# Fitting a nanobody to an arginine-rich helical surface

How does a protein grip a surface crowded with long, flexible, charged side chains? Arginine offers a positive charge and hydrogen bonds, but water competes for both, and nearby nonpolar groups need a close fit. This site, on a transcriptional repressor from Anaerosolibacter sp., poses that problem for a nanobody.

Target: MKELNFDQKLTRNVELVLQVFQAKPFEIFDVIMLLEDINKDAPMMSQRTAYRAVERLMAIGRITCNDVVKGTRKYKLAEGNYCTLVCGKCGRKEQLEINKEITLYQKIYKDYGFAIRSATVKIYGKCSHAC

Starting nanobody: QVKLEESGGGLVQAGGSLRLSCAASGSLSRFALVGWFRQAPGKEREFVADIGIVSGGTYYADSVKGRFTIYRDNYKNTVYLQMNSLKPEDTAVYYCNAAPLDTDDDYWGQGTQVTVSS

Predicted starting complex, target first:
């Protein structure tokens, strides 16, 4: 059983995509926006190469899929530990920071020897206020 | 070694539909992208559609947007291409392509013929 090593050296194309996220760490991107940034001076990357890089960055936990807007997936740099609450009725989203001292993190370390660097959690439910 | 087996090609009248299947011999979770390319006689191979295995995101060549839909069944390790409103210009050999997460060496199927008659 072999896990992906998130400390592995990235290929050039994956690194180029990651650098766009890192330069604007609070921005949300789709693949077209990534390509516009990367290709602004010269054609450097094809659309398929950018999609491949995004899938690889998601697999190693460096970016997350933040949302889907008009059928277009949106991505952002994965940083910190946070939980997104999604209301199943009105679609409202709230983020809260996950305290590393919560029982789940301690249990994962105890049971699997896994030290969490970052985590992203989505919780679907219903909010209590009128929607 | 991963093998990709395409099926679902054939002869269809213009305006008709076909569904192509690409069955992987192993888990889809080892891929970044799985998708379809096509090659008409005397032409270069061209991109048709991709699905991102981690994100679930899809994208399409402009010539097929609104007519073709790519989707997957993780239970069967299979990616499908639903082709609607087929035109004679869609006639080609369709190839499944799988891009691994950990290398740049893609896997290719042997191809399935799609023929759209007037």
């Amino acid at each position: 059983m072999k896990e992906l090593n998130f400390d592995q050296k990235l290929t050039r194309n994956v690194e180029l995509v990651l650098q766009v996220f890192q330069a604007k760490p609070f921005e949300i991107f789709d693949v077209i926006m990534l390509l516009e940034d990367i290709n602004k001076d010269a054609p450097m990357m094809s659309q398929r190469t950018a999609y491949r890089a995004v899938e690889r960055l998601m697999a190693i936990g460096r970016i997350t899929c933040n949302d889907v807007v008009k059928g277009t997936r949106k991505y952002k740099l994965a940083e910190g530990n946070y939980c997104t609450l999604v209301c199943g009725k009105c679609g409202r989203k709230e983020q809260l920071e996950i305290n590393k001292e919560i029982t789940l993190y301690q249990k994962i370390y105890k049971d699997y020897g896994f030290a969490i660097r970052s985590a992203t959690v989505k919780i679907y439910g219903k909010c209590s206020h009128a929607c | 070694q991963v093998k990709l087996e395409e099926s679902g090609g054939g002869l269809v009248q213009a305006g008709g539909s076909l569904r192509l299947s690409c069955a992987a011999s192993g888990s889809l979770s080892r891929f970044a992208l799985v998708g379809w390319f096509r090659q008409a006689p005397g032409k270069e191979r061209e991109f048709v559609a991709d699905i991102g295995i981690v994100s679930g995101g899809t994208y399409y060549a402009d010539s097929v947007k609104g007519r073709f839909t790519i989707y997957r069944d993780n239970y069967k390790n299979t990616v499908y291409l639903q082709m609607n409103s087929l035109k004679p210009e869609d006639t080609a050999v369709y190839y499944c392509n799988a891009a691994p997460l950990d290398t740049d060496d893609d896997y290719w199927g042997q191809g399935t013929q799609v023929t759209v008659s007037s």

Numbering is sequential along each chain, not by an antibody scheme. The target presents Arg48, Tyr51, Arg52, Glu55, Arg56, Met58 and Ala59 on helix, with Arg73 and Tyr75 on a strand. All structures and changes in binding here are computed, and none is confirmed by measurement. Each step replaces binder residues in the best design so far and is judged against it.

## Step 1: D50Y

Binder Asp50, in CDR2, forms a salt bridge with target Arg48. Can tyrosine stand in?

Result: The replacement is predicted to be tolerated, with no real gain, and Asp50 stays. Tyr50 packs against Arg48 and hydrogen-bonds to it, perhaps offsetting the lost charge pair.

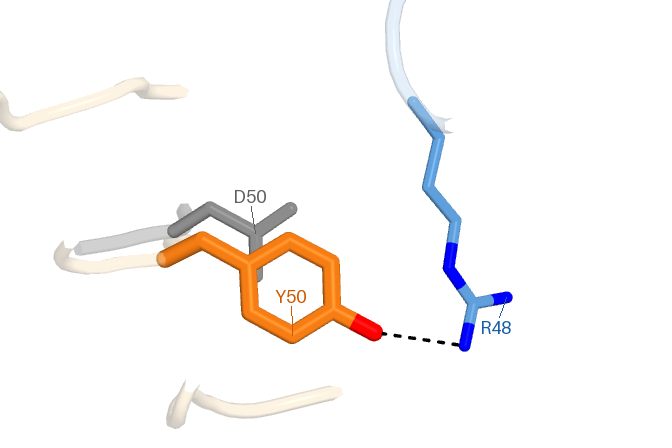
D50Y beside target Arg48, with the old side chain gray, the new one orange and target residues blue. Only one of the repeated predictions is pictured each time, with dashes for its possible hydrogen bonds; the discussion ignores those that don't recur across predictions.

## Step 2: L101F

In CDR3, Leu101 rests against target Arg56 and Ala59. What does an aromatic ring do here?

Result: It is computed to be unfavorable. Phe101 also reaches target Leu4, but binder Val54 loses target Met58, suggesting that the ring disturbs neighboring packing.

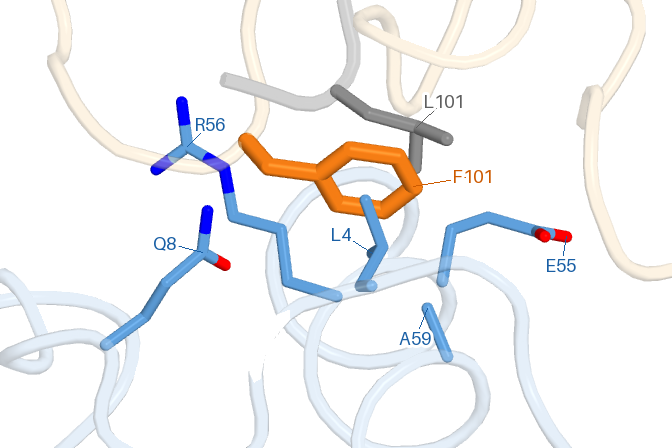
L101F with target Leu4, Gln8, Glu55, Arg56 and Ala59.

## Step 3: L33F/G56A

Leu33 of CDR1 lies against target Arg48, Tyr51 and Arg52, while Gly56 of CDR2 grazes target Arg73. Can both grow?

Result: The pair is predicted to be severely damaging, and no reliable complex emerges. Crowding at 33 or lost flexibility at 56 could be responsible.

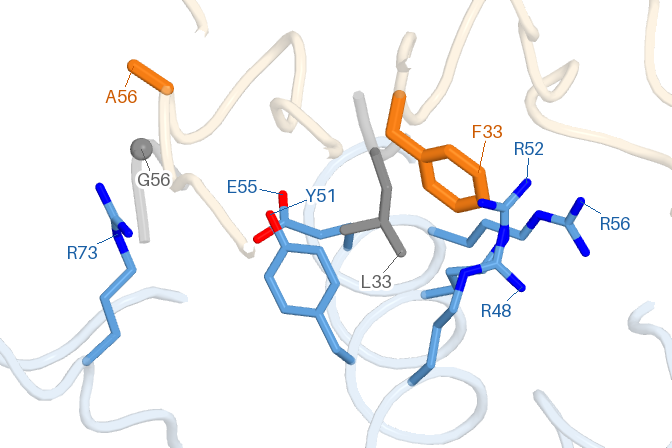
L33F/G56A with target Arg48, Tyr51, Arg52, Glu55, Arg56 and Arg73.

## Step 4: Y59P

Tyr59, in CDR2, contacts target Gln47 and Tyr51. What happens with a compact proline?

Result: Proline is predicted to be advantageous and is carried forward. It retains only the Tyr51 contact, so added contacts do not explain the gain; a stiffer backbone might.

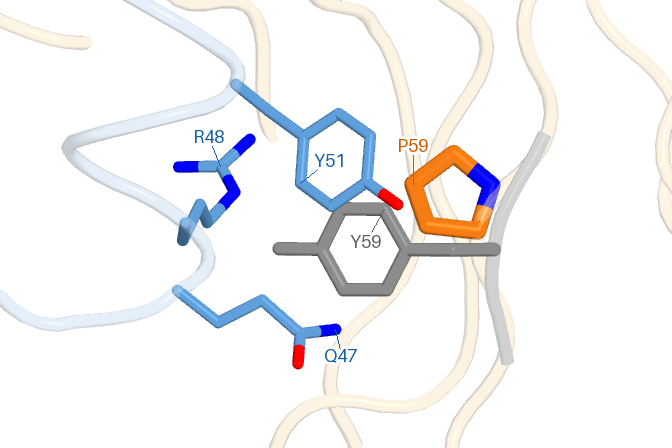
Y59P with target Gln47, Arg48 and Tyr51.

## Step 5: S55Y/L101I

Ser55 of CDR2 hydrogen-bonds to target Glu55, makes backbone bonds with Glu55 and Arg73, and touches Met58 and Tyr75. Leu101 meets target Arg56 and Ala59. How do tyrosine and isoleucine fare?

Result: Together they are computed to be strongly unfavorable, leaving the binding pose uncertain. Tyrosine may be too large for serine's niche, though this step alone cannot assign the cause.

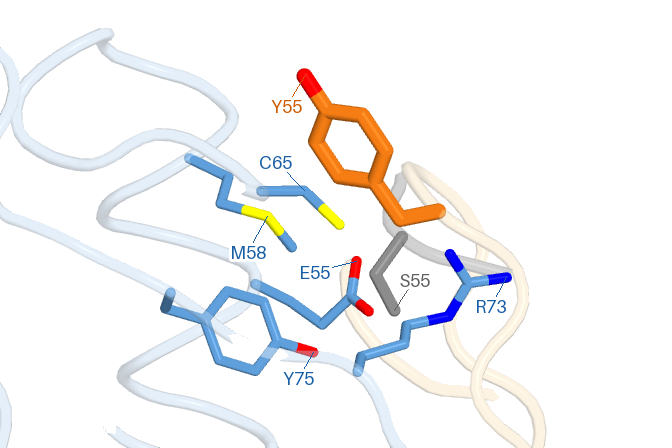
S55Y with target Glu55, Met58, Cys65, Arg73 and Tyr75.

## Step 6: D50M/S55I

Asp50 pairs with target Arg48, and Ser55 bonds to target Glu55 and Arg73. Can nonpolar side chains serve instead?

Result: This combination is predicted to be very damaging. Met50 packs on Arg48 without a salt bridge. Ile55 packs widely but loses the side-chain bond to Glu55 and the backbone bond to Arg73. Greasy contact apparently fails to repay the polar losses.

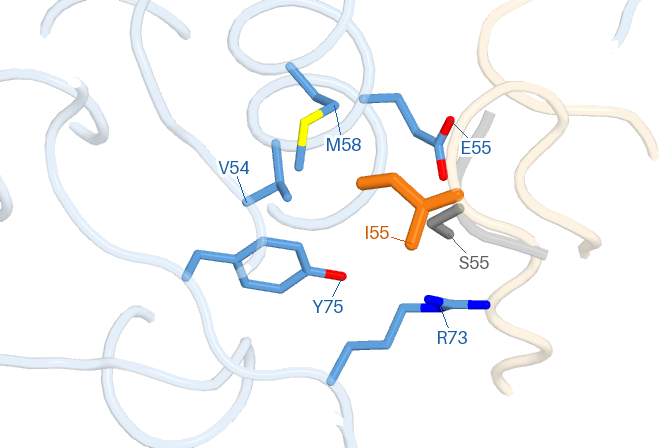
S55I with target Val54, Glu55, Met58, Arg73 and Tyr75, the earlier binder laid onto the new pose.

## Step 7: S55T/L101I

Ser55 again starts bonded to target Glu55 and Arg73, with Leu101 against target Arg56 and Ala59. What if both branch at the beta carbon?

Result: The pair is computed to be favorable, and both replacements are kept. Thr55 preserves serine's hydrogen bonds, and both new residues pack on Glu55. CDR3 backbone bonds shift from Arg56 toward Arg52, and binder Asp104 loses its salt bridge to Arg52. Neither replacement earns sole credit, but because step 5 also contains Ile101, tyrosine is the likely problem there.

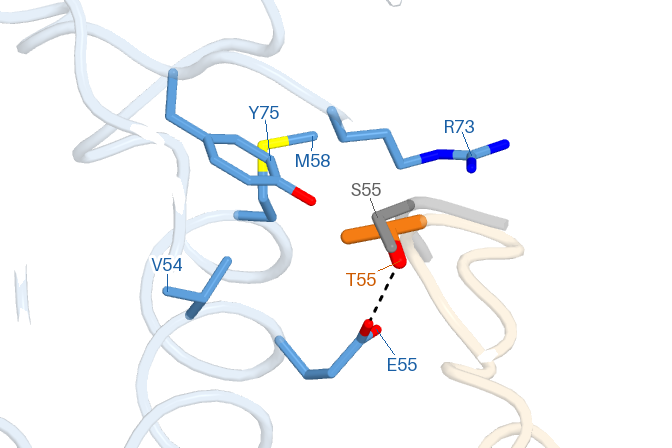
S55T with target Val54, Glu55, Met58, Arg73 and Tyr75.

## Step 8: G57Y

Gly57, in CDR2, only brushes target Arg73. How does a large side chain fit?

Result: The prediction is unfavorable. Tyr57 packs and hydrogen-bonds with target Tyr51, so the cost may lie elsewhere, perhaps in a backbone shape that suits glycine.

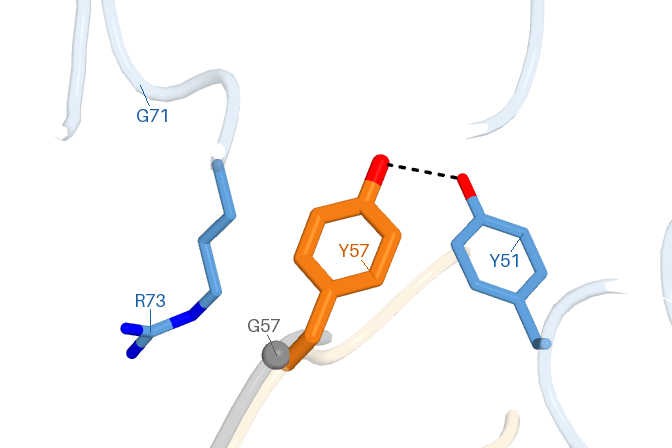
G57Y with target Tyr51, Gly71 and Arg73.

## Step 9: V54I/T103V

Val54 of CDR2 touches target Met58 and Ala59 and makes a backbone bond to Glu55. Thr103 of CDR3 makes one to target Arg52. What does more hydrocarbon bring?

Result: The two are predicted to be damaging together. Both positions keep their partners, while a backbone bond to Arg52 passes from binder Asp105 to Pro100. These contacts offer no clear explanation.

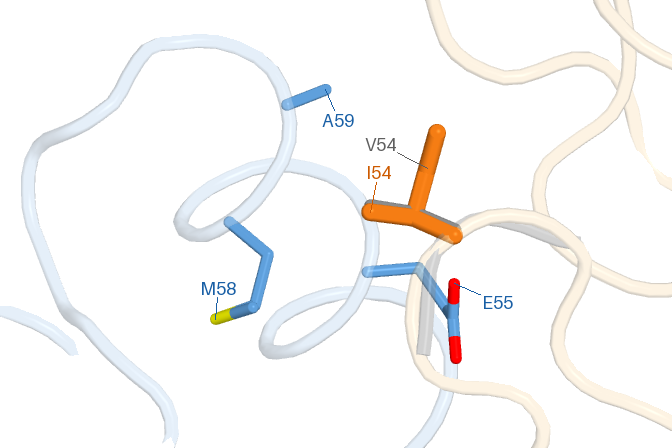
V54I with target Glu55, Met58 and Ala59.

## Step 10: D105Y

Asp105, in CDR3, meets target Arg52 through a backbone hydrogen bond. Does its side chain matter?

Result: Tyrosine is predicted to be tolerated, leaving binding about level, and Asp105 remains. The bond persists, plausibly because it needs no particular side chain.

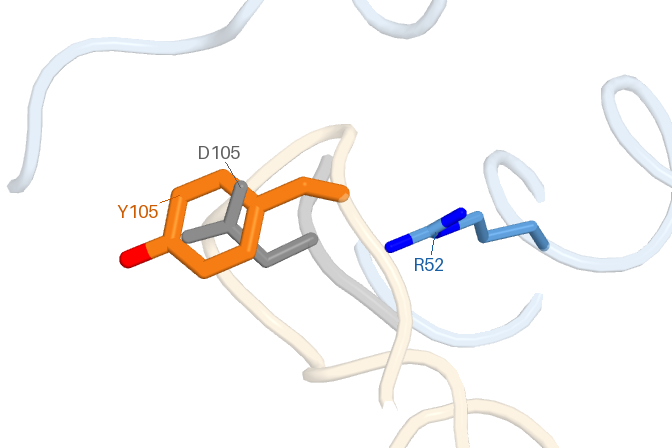
D105Y with target Arg52.

## Step 11: P100R

Pro100 of CDR3 lies at the edge of contact with target Arg52. What follows from placing arginine there?

Result: Despite the like charges, Arg100 is computed to be favorable and joins the best design so far. Both it and binder Asp104 gain backbone bonds to Arg52, while Ile101 leaves target Glu55. Removing proline's constraint may let the loop settle more closely.

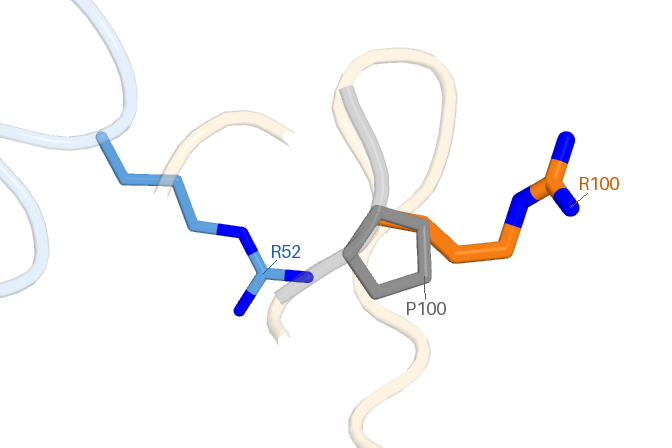
P100R with target Arg52.

## Step 12: D104L

Asp104, in CDR3, now touches target Thr11 and makes a backbone bond to Arg52. Can similarly shaped leucine take over?

Result: A large loss is computed, making leucine strongly unfavorable. The local contacts survive, but binder Asp106 loses its salt bridge to target Arg48. Asp104 may support the loop's shape or supply useful negative charge nearby.

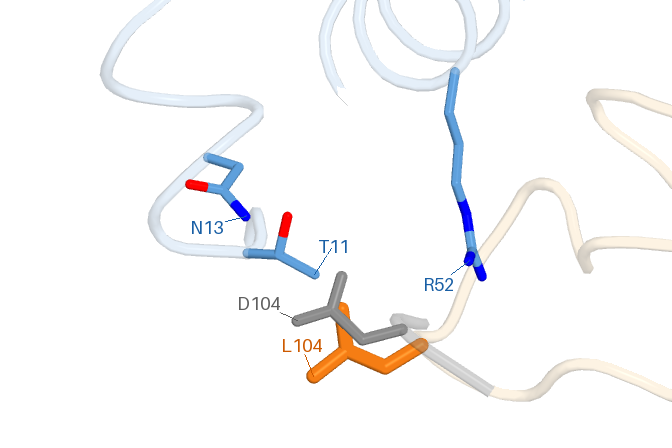
D104L with target Thr11, Asn13 and Arg52.

## Step 13: D104G

What if Asp104, with those same contacts to target Thr11 and Arg52, loses its side chain altogether?

Result: Glycine is predicted to be damaging, though less so than leucine. It scarcely reaches Arg52, and binder Ala99, Arg100 and Thr103 lose their contacts with that arginine. This fits a role for aspartate in organizing CDR3.

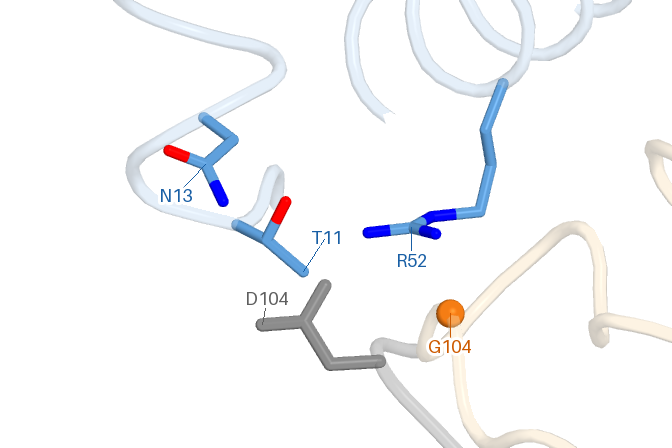
D104G with target Thr11, Asn13 and Arg52.

## Step 14: I53F

Ile53 of CDR2 makes a backbone bond to target Glu55. How does phenylalanine compare?

Result: The ring is computed to be unfavorable. The bond remains, and binder Leu33 and Ile101 even gain contact with Glu55, so the interface contacts leave the loss unexplained.

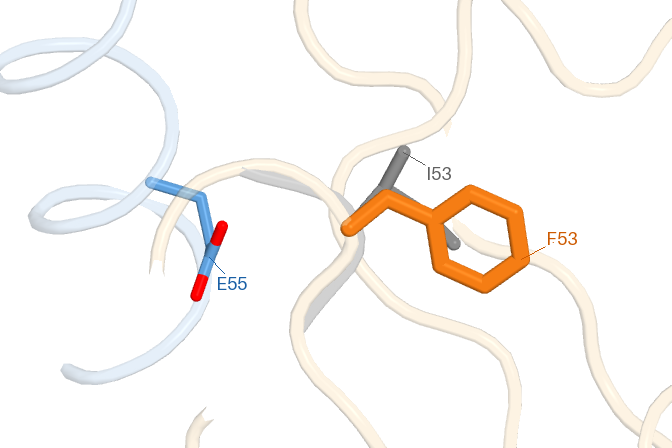
I53F with target Glu55.

## Step 15: A99W/D106N

In CDR3, Ala99 sits against target Arg52, and Asp106 forms salt bridges with target Arg48 and Arg52. What comes of adding bulk and removing charge?

Result: Severe damage is predicted, with no dependable pose. Tryptophan may crowd Arg52, and neutral asparagine cannot form salt bridges; either could suffice.

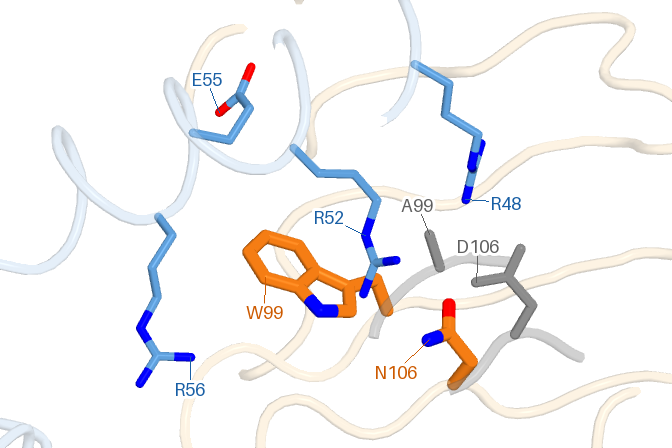
A99W/D106N with target Arg48, Arg52, Glu55 and Arg56.

## Step 16: D50E/D104G

Asp50 packs and pairs with target Arg48, while Asp104 meets target Thr11 and Arg52. How does a longer acid combine with glycine?

Result: The combination is computed to be highly unfavorable. Glu50 keeps the salt bridge, but it and binder Leu33 no longer pack on Arg48, and Gly104 hardly meets Arg52. The loss exceeds that of D104G alone, suggesting that the acid's length matters too.

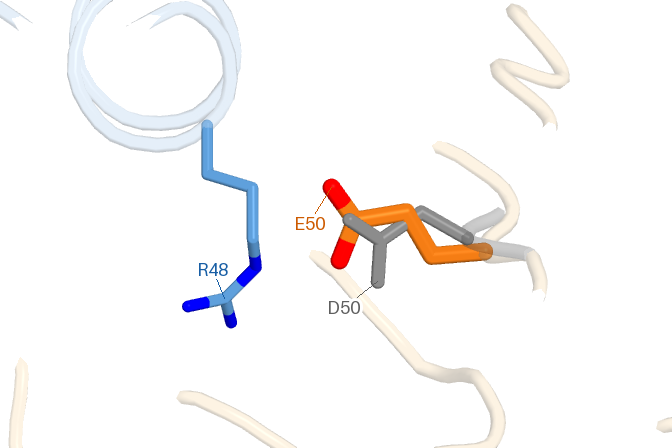
D50E with target Arg48.

## Step 17: D50T/G52S

Asp50 holds target Arg48, and nearby Gly52 of CDR2 skims target Glu55. How do small hydroxyl side chains behave here?

Result: They are predicted to be very damaging, and no trustworthy pose is found. Threonine gives up the salt bridge and serine may crowd the loop, but their effects cannot be separated.

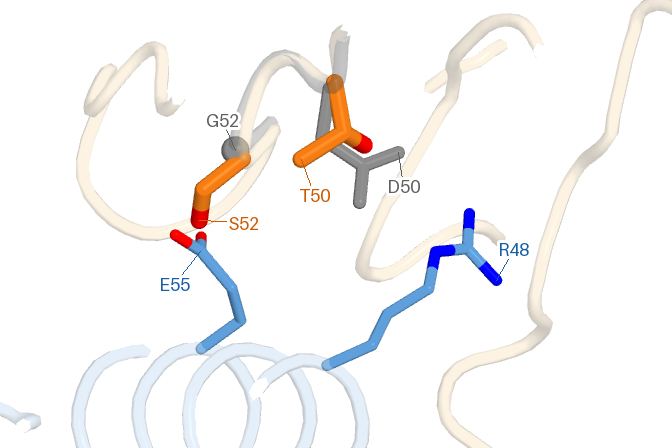
D50T/G52S with target Arg48 and Glu55, the variant laid onto the earlier design's pose.

## What this target wants

The best design is that of step 11, carrying S55T/Y59P/P100R/L101I. It has a confidently modelled interface and is predicted to bind far better than the starting nanobody.

Final nanobody: QVKLEESGGGLVQAGGSLRLSCAASGSLSRFALVGWFRQAPGKEREFVADIGIVTGGTPYADSVKGRFTIYRDNYKNTVYLQMNSLKPEDTAVYYCNAARIDTDDDYWGQGTQVTVSS

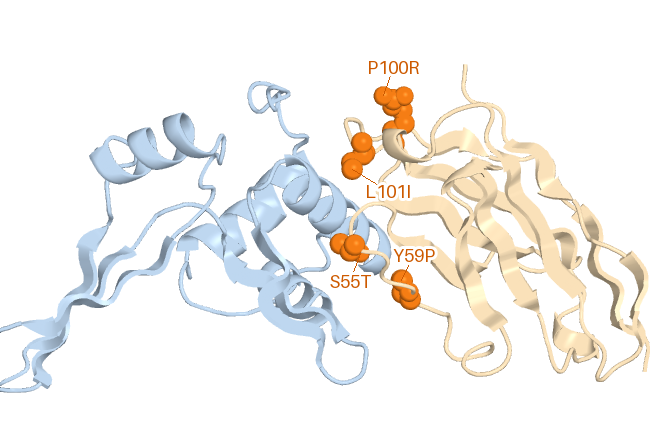
The whole final complex, with the target pale blue, the binder pale orange and side chains that differ from the start as orange spheres.

The predictions favor short acids facing the target's arginines: binder Asp50 at Arg48, where tyrosine is also tolerated, and Asp106 at Arg48 and Arg52. Binder Leu33, Phe37 and Asn97 further enclose Arg48. CDR3 holds target Arg52 largely through backbone bonds, faring best with arginine rather than proline at 100 and with aspartate at 104, while 105 is more permissive.

Around target Glu55, Met58, Arg73 and Tyr75, the predictions favor a small hydroxyl side chain at binder position 55, with Val54 beside it. Compact Pro59 suits target Tyr51, and an aliphatic residue at 101 suits target Arg56. They argue against aromatic rings at 53, 55, 57 and 101, against stripping the acid from 104, and against assuming that more contact means a better design.